# Shaping a nanobody against DNA polymerase III subunit delta

Our target is DNA polymerase III subunit delta from Gammaproteobacteria, possibly just one domain of it.

Target sequence: MSDQAAGLRAWQRQRESWPLLVLGEPRRGALESLLSSLNERSGRRWAPVTLAEAPRAAPGHALLWVESRPVDATLDYRWLKRMAVDVGPLPTLLHLESAAISQARLDNLSVAARRFLGVELSQDPASWLMP

Starting nanobody: EVQLLESGGGEVQPGGSLRLSCAASGFTVSSDYMSWYRQAPGKQREWVSVIRRSGNTMYAESVKGRFTISRDNAKNTLYLQMSSLRAEDTAVYYCVRYARERGGGGAGYYPYWGQGTLVTVKP

Predicted starting complex, target first:
Amino acid sequence: MSDQAAGLRAWQRQRESWPLLVLGEPRRGALESLLSSLNERSGRRWAPVTLAEAPRAAPGHALLWVESRPVDATLDYRWLKRMAVDVGPLPTLLHLESAAISQARLDNLSVAARRFLGVELSQDPASWLMP
Amino acid sequence: EVQLLESGGGEVQPGGSLRLSCAASGFTVSSDYMSWYRQAPGKQREWVSVIRRSGNTMYAESVKGRFTISRDNAKNTLYLQMSSLRAEDTAVYYCVRYARERGGGGAGYYPYWGQGTLVTVKP
């Protein structure tokens, strides 16, 4: 007889929502599209939480929505600092609003995040899932 | 079954010390990373400290220099050593395990909470 109990437990874990801290201000439709893609690529369902909700959920991963035209040069860093204060440094995936965002800007942010906040930034979901 | 059980809370005078423990079963404390959170009455829950699989530690600014997170692999236990305690440290303290979950989604860290232990710093 095959043992169905192990398969049932695996199926149940696939259907659990995993908390994902979303930093920044994505539009709802764009966030839904991003999550659909991320769910497919990662094989799990991500449940987005806001920074206000995050201390209750204690997410293990974060995503930062990087705007192409931020209100000032410190916007992204301030989101990461708020995260580090409220839930600690989490592995953070950068989602770029536009392909035109310069790599120099992202590199500078990554250096500052690592050095001052202990936050590892990734552009690659595989590295982000397995830091 | 994975379980986390906090202990070591209690009443203490300002300037005093306490050591919180978080006993783990169903996993090894060195195999994942773990955090402490706290929630004061009427306040939002807040992060306190993390110890990563590498052994690297980070602390909230409000506790740096006063609190030390550590683990004892032989006892399978996470600790929070608290010193120079202040009234604002009064809270329920929770340990949180960030487990790599298998069996469905590949890698990733899922949070498991302990039940909490109360620390009261009396005036």

The target site includes Trp18 and Pro19, the stretch from Pro55 to His61, a loop around Pro89, and the chain's end at Pro131. Numbering is sequential along each chain, not an antibody scheme. None of these binders has been made or tested; structures and outcomes alike are computed. Each design is compared with the baseline, the best so far.

## Aspartate in place of Glu101

With aspartate in place of Glu101, does the nanobody still hold on as well? Yes, and it is predicted to hold better. The shorter CDR3 side chain gives up packing on target Trp18, binder Arg102 takes over, and binder Gly108 gains a backbone hydrogen bond to target Leu129. Perhaps the loop settles more comfortably. We carry Asp101 forward.

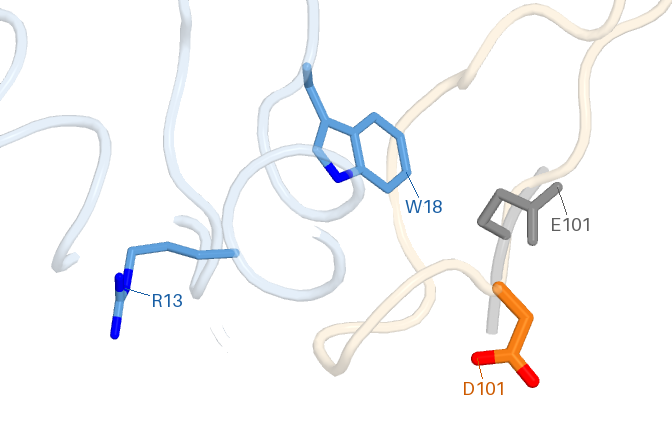
Aspartate (orange) in place of Glu101 (gray), with target Arg13 and Trp18 in blue. Throughout, dashed lines are the polar contacts of just the one model drawn; the discussion ignores those that don't recur across predictions.

## Proline in place of Tyr110

Does proline in place of Tyr110 make a stronger binder or a weaker one? A far weaker one, as modelled. This CDR3 position keeps target Trp18 but loses Pro19, and the nanobody shifts. Losing the aromatic ring and constraining the backbone may both contribute. The baseline stands.

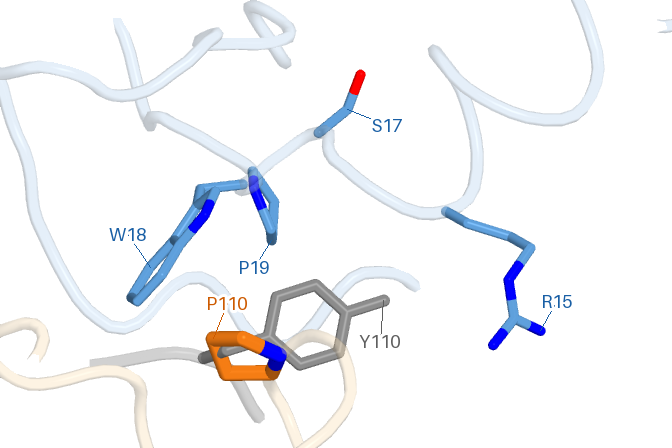
Proline in place of Tyr110, with target Trp18 and Pro19.

## Arginine in place of Tyr33, tryptophan in place of Met58

Would you expect these two substitutions to loosen the hold? No, the predicted hold tightens. In CDR1, arginine preserves tyrosine's hydrogen bond to the target's Pro89 backbone and its packing against Leu90. In CDR2, the broad tryptophan ring reaches beyond target Pro89 to Leu117 and Gly118. That coverage may help, but we cannot credit either substitution alone. Both join the baseline.

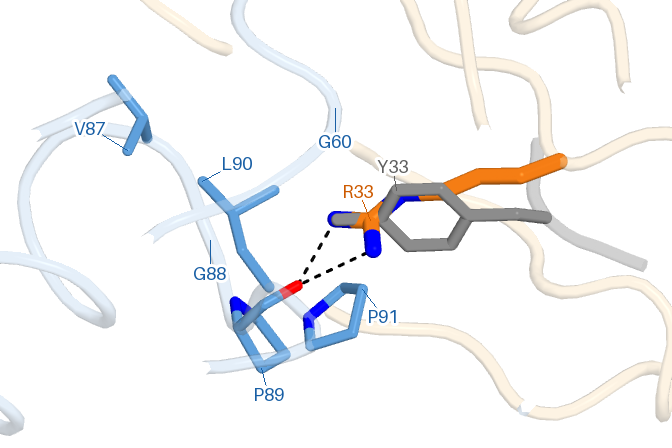
Arginine in place of Tyr33, with target Pro89 and Leu90.

## Histidine in place of Tyr109

Do you think histidine in place of Tyr109 pushes affinity up or down? Up, by prediction. This CDR3 residue still rests against target Gly60 and His61 and keeps its backbone hydrogen bond to the latter, but releases Pro91 and Pro131. Binder Arg33 now reaches target Pro91 and moves its hydrogen bond to the Gly60 backbone. The smaller ring may simply fit better. We keep His109.

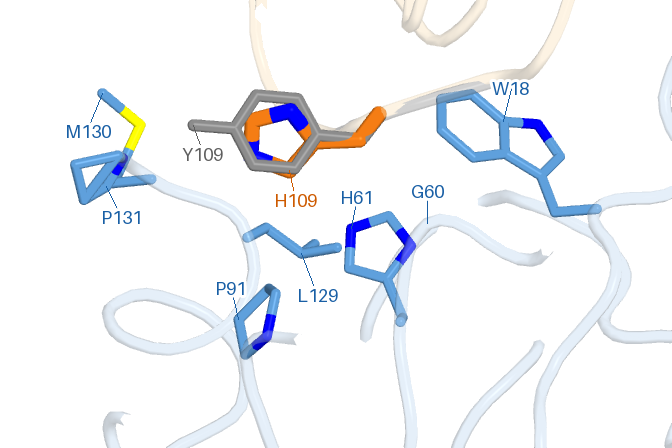
Histidine in place of Tyr109, with target Gly60, His61 and Pro91.

## Aspartate in place of Tyr98

Can aspartate in place of Tyr98 beat the baseline? No, computed binding falls far short. The CDR3 tyrosine covers target Ala58 and Gly60 and donates a hydrogen bond to the Ala58 backbone. Aspartate only grazes Ala58, and the nanobody moves. A short, charged side chain seems ill suited to this uncharged patch.

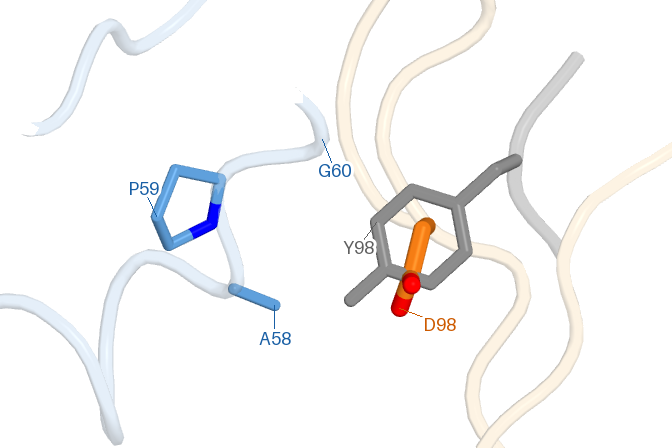
Aspartate in place of Tyr98, with target Ala58 and Gly60.

## Lysine in place of Arg102, tyrosine in place of Gly108

Is this CDR3 pair deleterious to binding? Yes, severely, the prediction says. Lysine leaves target Trp18 and merely brushes Arg44. Tyrosine trades glycine's backbone hydrogen bond with target Leu129 for a bond to Ser42, and presses against Trp18, Arg44 and Trp46. Added contact is no guarantee of improvement, though this design cannot apportion the blame.

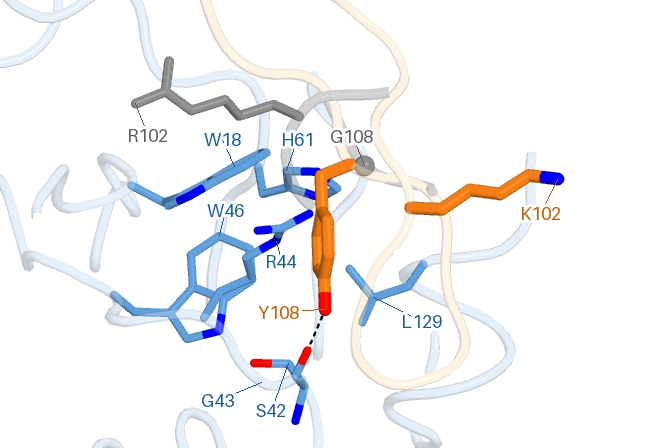
Lysine in place of Arg102 and tyrosine in place of Gly108, with target Trp18 and Arg44.

## Methionine in place of Gly108

Does the hold survive methionine in place of Gly108? No, it is predicted to be much poorer. Methionine meets target Trp18, Ser42, Arg44 and Trp46, but the loop's backbone hydrogen bonds to target Leu129 and Arg44 disappear. Glycine probably permits a close approach that bulky side chains prevent.

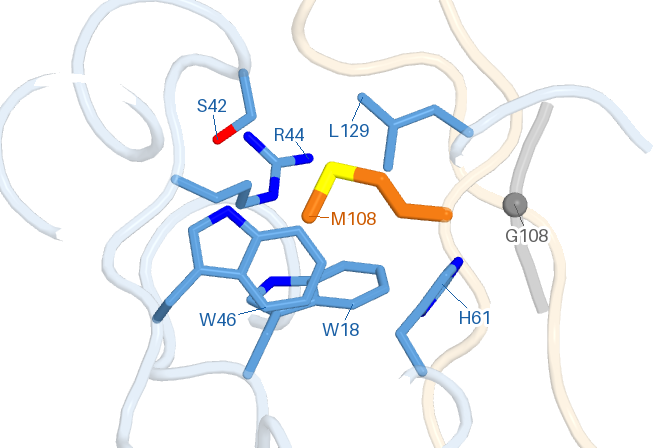
Methionine in place of Gly108, with target Trp18, Arg44 and Leu129.

## Asparagine in place of Arg33

Is the design with asparagine in place of Arg33 stronger or weaker? Neither; modelled binding is about equivalent. Asparagine makes no lasting contact, so arginine's links to target Gly60 and Pro91 appear dispensable. Arg33 stays in the baseline.

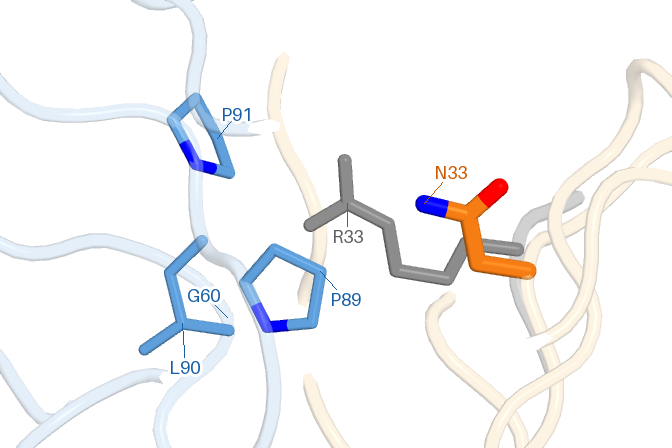
Asparagine in place of Arg33, with target Gly60 and Pro91.

## Arginine in place of Tyr110

Would arginine in place of Tyr110 loosen the grip? Yes, the computed grip loosens greatly. Arginine still lies against target Trp18, but binder Arg102 leaves that ring and binder Ala107 loses its backbone hydrogen bond to target Arg44. Trp18 may prefer an aromatic partner here to a flexible, charged one.

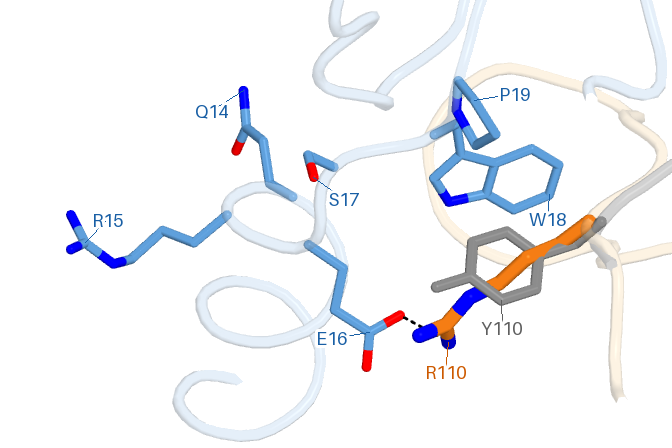
Arginine in place of Tyr110, with target Trp18 and Pro19.

## Tryptophan in place of Ala107, alanine in place of Tyr110

Which way do these CDR3 substitutions push affinity? Sharply down, by prediction. Trp107 stays against target Leu129, but its backbone bonds to target Ser42 instead of Arg44, and binder Gly108 loses its bond to Leu129. Ala110 still touches target Trp18, with little surface to offer. Either substitution could be responsible.

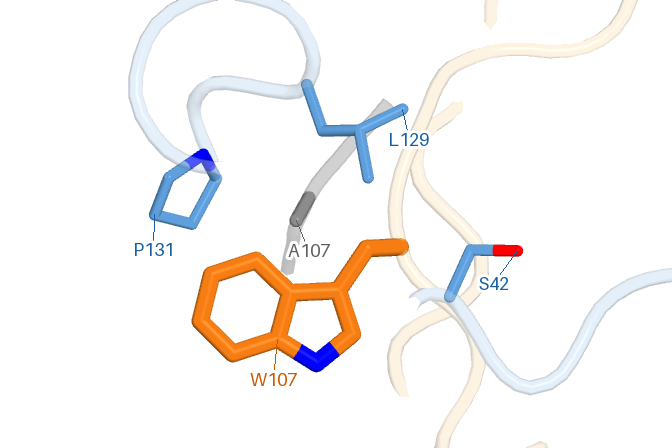
Tryptophan in place of Ala107, the old binder laid onto the new pose, with target Ser42 and Leu129.

## Lysine in place of Arg102

Can lysine in place of Arg102, alone, outdo the baseline? No, predicted binding roughly ties. Both long, positive side chains lie against target Trp18. This points to binder Tyr108 as the likely problem in the earlier pair. We retain Arg102.

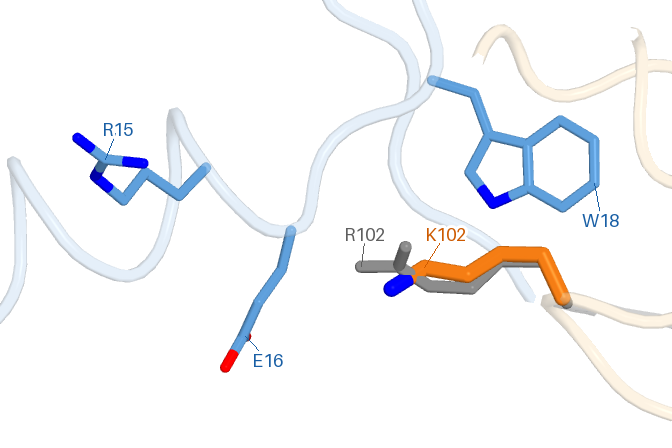
Lysine in place of Arg102, with target Arg15 and Trp18.

## Tryptophan in place of Val96, phenylalanine in place of Pro111

Do these larger CDR3 residues harm binding? Yes, the modelled loss is large. Val96 skims target Ala58, while binder Pro111 sits against target Pro19 and Ala58. Both replacements meet target Gly60 instead, phenylalanine also touching Trp18. The nanobody shifts, and its framework residues Tyr37 and Arg45 leave target Pro55, suggesting too much bulk.

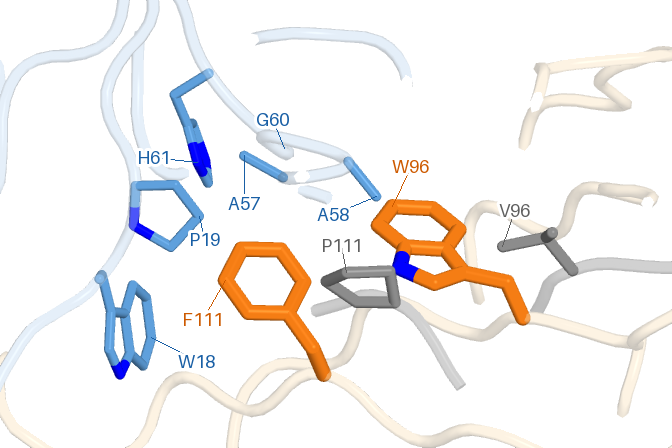
Tryptophan in place of Val96 and phenylalanine in place of Pro111, with target Pro19, Ala58 and Gly60.

## Aspartate in place of Arg53

With aspartate in place of Arg53, does the nanobody hold on as before? Yes, about as well, by computation. Either CDR2 side chain hardly reaches target Pro131, which probably explains why reversing the charge matters so little. Arg53 remains.

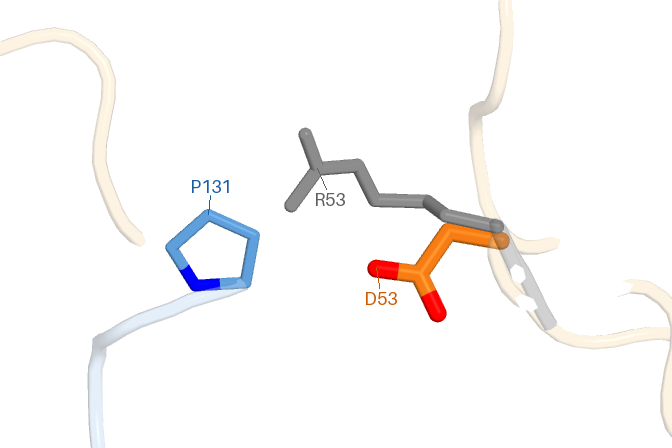
Aspartate in place of Arg53, with target Pro131.

## Alanine in place of Arg33

Does alanine in place of Arg33 strengthen or weaken binding? It greatly weakens predicted binding. Alanine loses target Gly60 and Pro91, the nanobody moves, and binder Arg52 and Tyr98 lose their hydrogen bonds to target Gly118 and Ala58. Asparagine also lacks steady contacts yet is tolerated, so this position's contacts do not explain the difference.

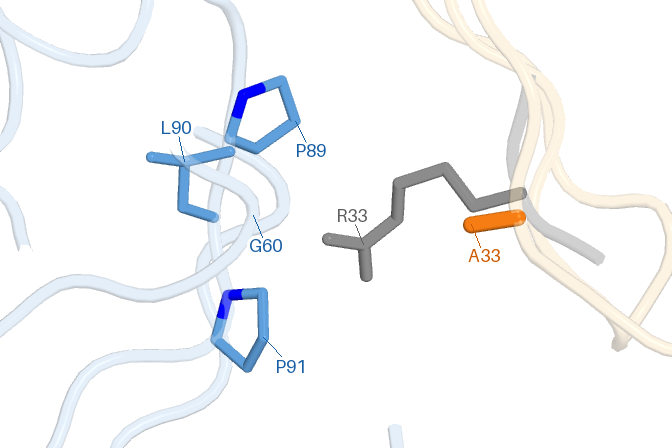
Alanine in place of Arg33, with target Gly60 and Pro91.

## Tyrosine in place of Trp58

Should tyrosine in place of Trp58 loosen the hold? No, the modelled hold is essentially unchanged. Both rings cover target Pro89 and Gly118, so either aromatic seems adequate. We stay with Trp58.

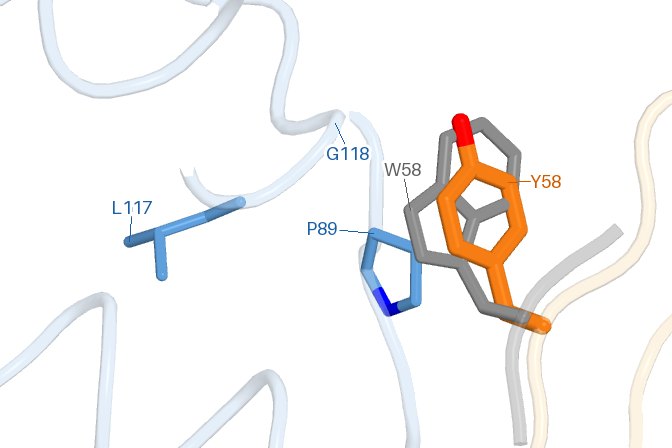
Tyrosine in place of Trp58, with target Pro89 and Gly118.

## Aspartate in place of both Tyr98 and Ala107

Do these two aspartates send affinity up or down? Far down, the prediction says. No reliable bound arrangement emerges, so we have no new contacts to read. Binder Asp98 is already very costly alone, leaving the effect of Asp107 unknown.

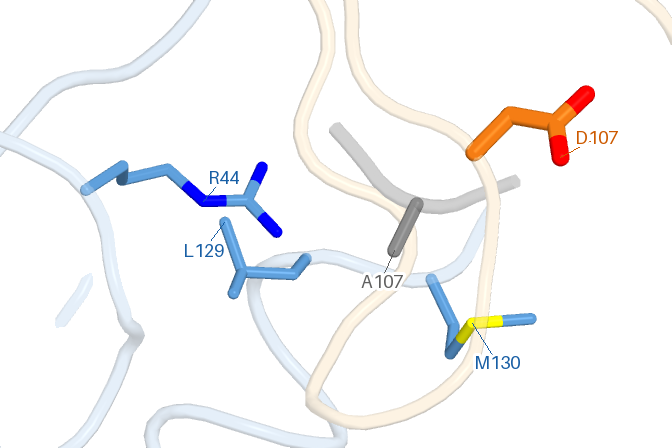
Aspartate in place of Ala107, laid onto the earlier design's pose, with target Arg44 and Leu129.

## Phenylalanine in place of His109

Can the design with phenylalanine in place of His109 out-bind the baseline? No, it is predicted to fall short. Like tyrosine, phenylalanine reaches target Pro91 and Pro131, while binder Arg33 returns to target Pro89. The backbone hydrogen bond to target His61 also goes. Both comparisons suggest that the smaller, polar ring fits better.

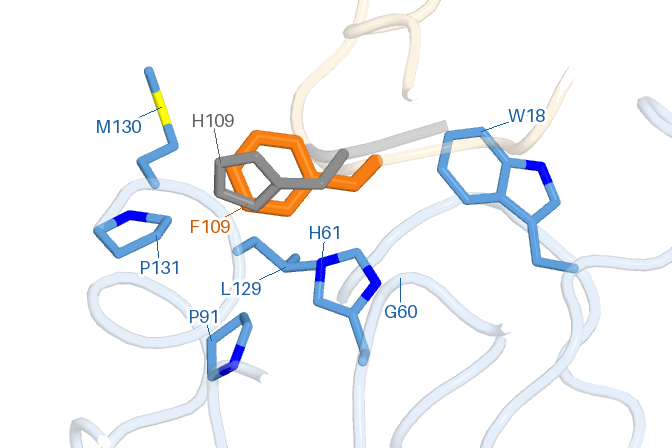
Phenylalanine in place of His109, with target His61, Pro91 and Pro131.

## What the target wants

The best design carries Arg33, Trp58, Asp101 and His109, and is predicted to bind far better than the start, with a confidently modelled interface.

Final sequence: EVQLLESGGGEVQPGGSLRLSCAASGFTVSSDRMSWYRQAPGKQREWVSVIRRSGNTWYAESVKGRFTISRDNAKNTLYLQMSSLRAEDTAVYYCVRYARDRGGGGAGHYPYWGQGTLVTVKP

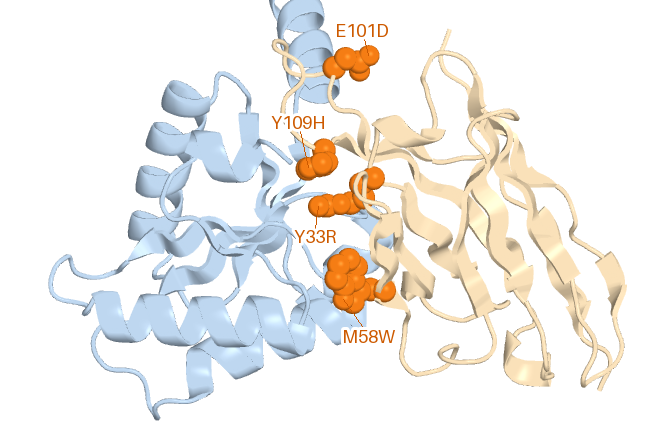
The final complex, with the target pale blue, the binder pale orange and substituted side chains as orange spheres.

The predictions favor a closely fitted CDR3: tyrosine at 98 over target Ala58 and Gly60, tyrosine at 110 against target Trp18, histidine at 109 beside target His61, and glycine at 108 bonding to the target's Leu129 backbone. They prefer aspartate to glutamate at binder position 101, and accept arginine or lysine at 102, arginine or asparagine at 33, either charge at 53, and tryptophan or tyrosine at 58. Binder Tyr37, Arg45, Trp47, Arg52 and Trp113 also line the interface, though no design varies them.

The predictions disfavor alanine at 33, aspartate at 98, bulk at 108, phenylalanine at 109, proline or arginine at 110, and large rings at 96 and 111 together. Overall, they favor keeping the loop's backbone hydrogen bonds and aromatic packing over adding bulk for more contact.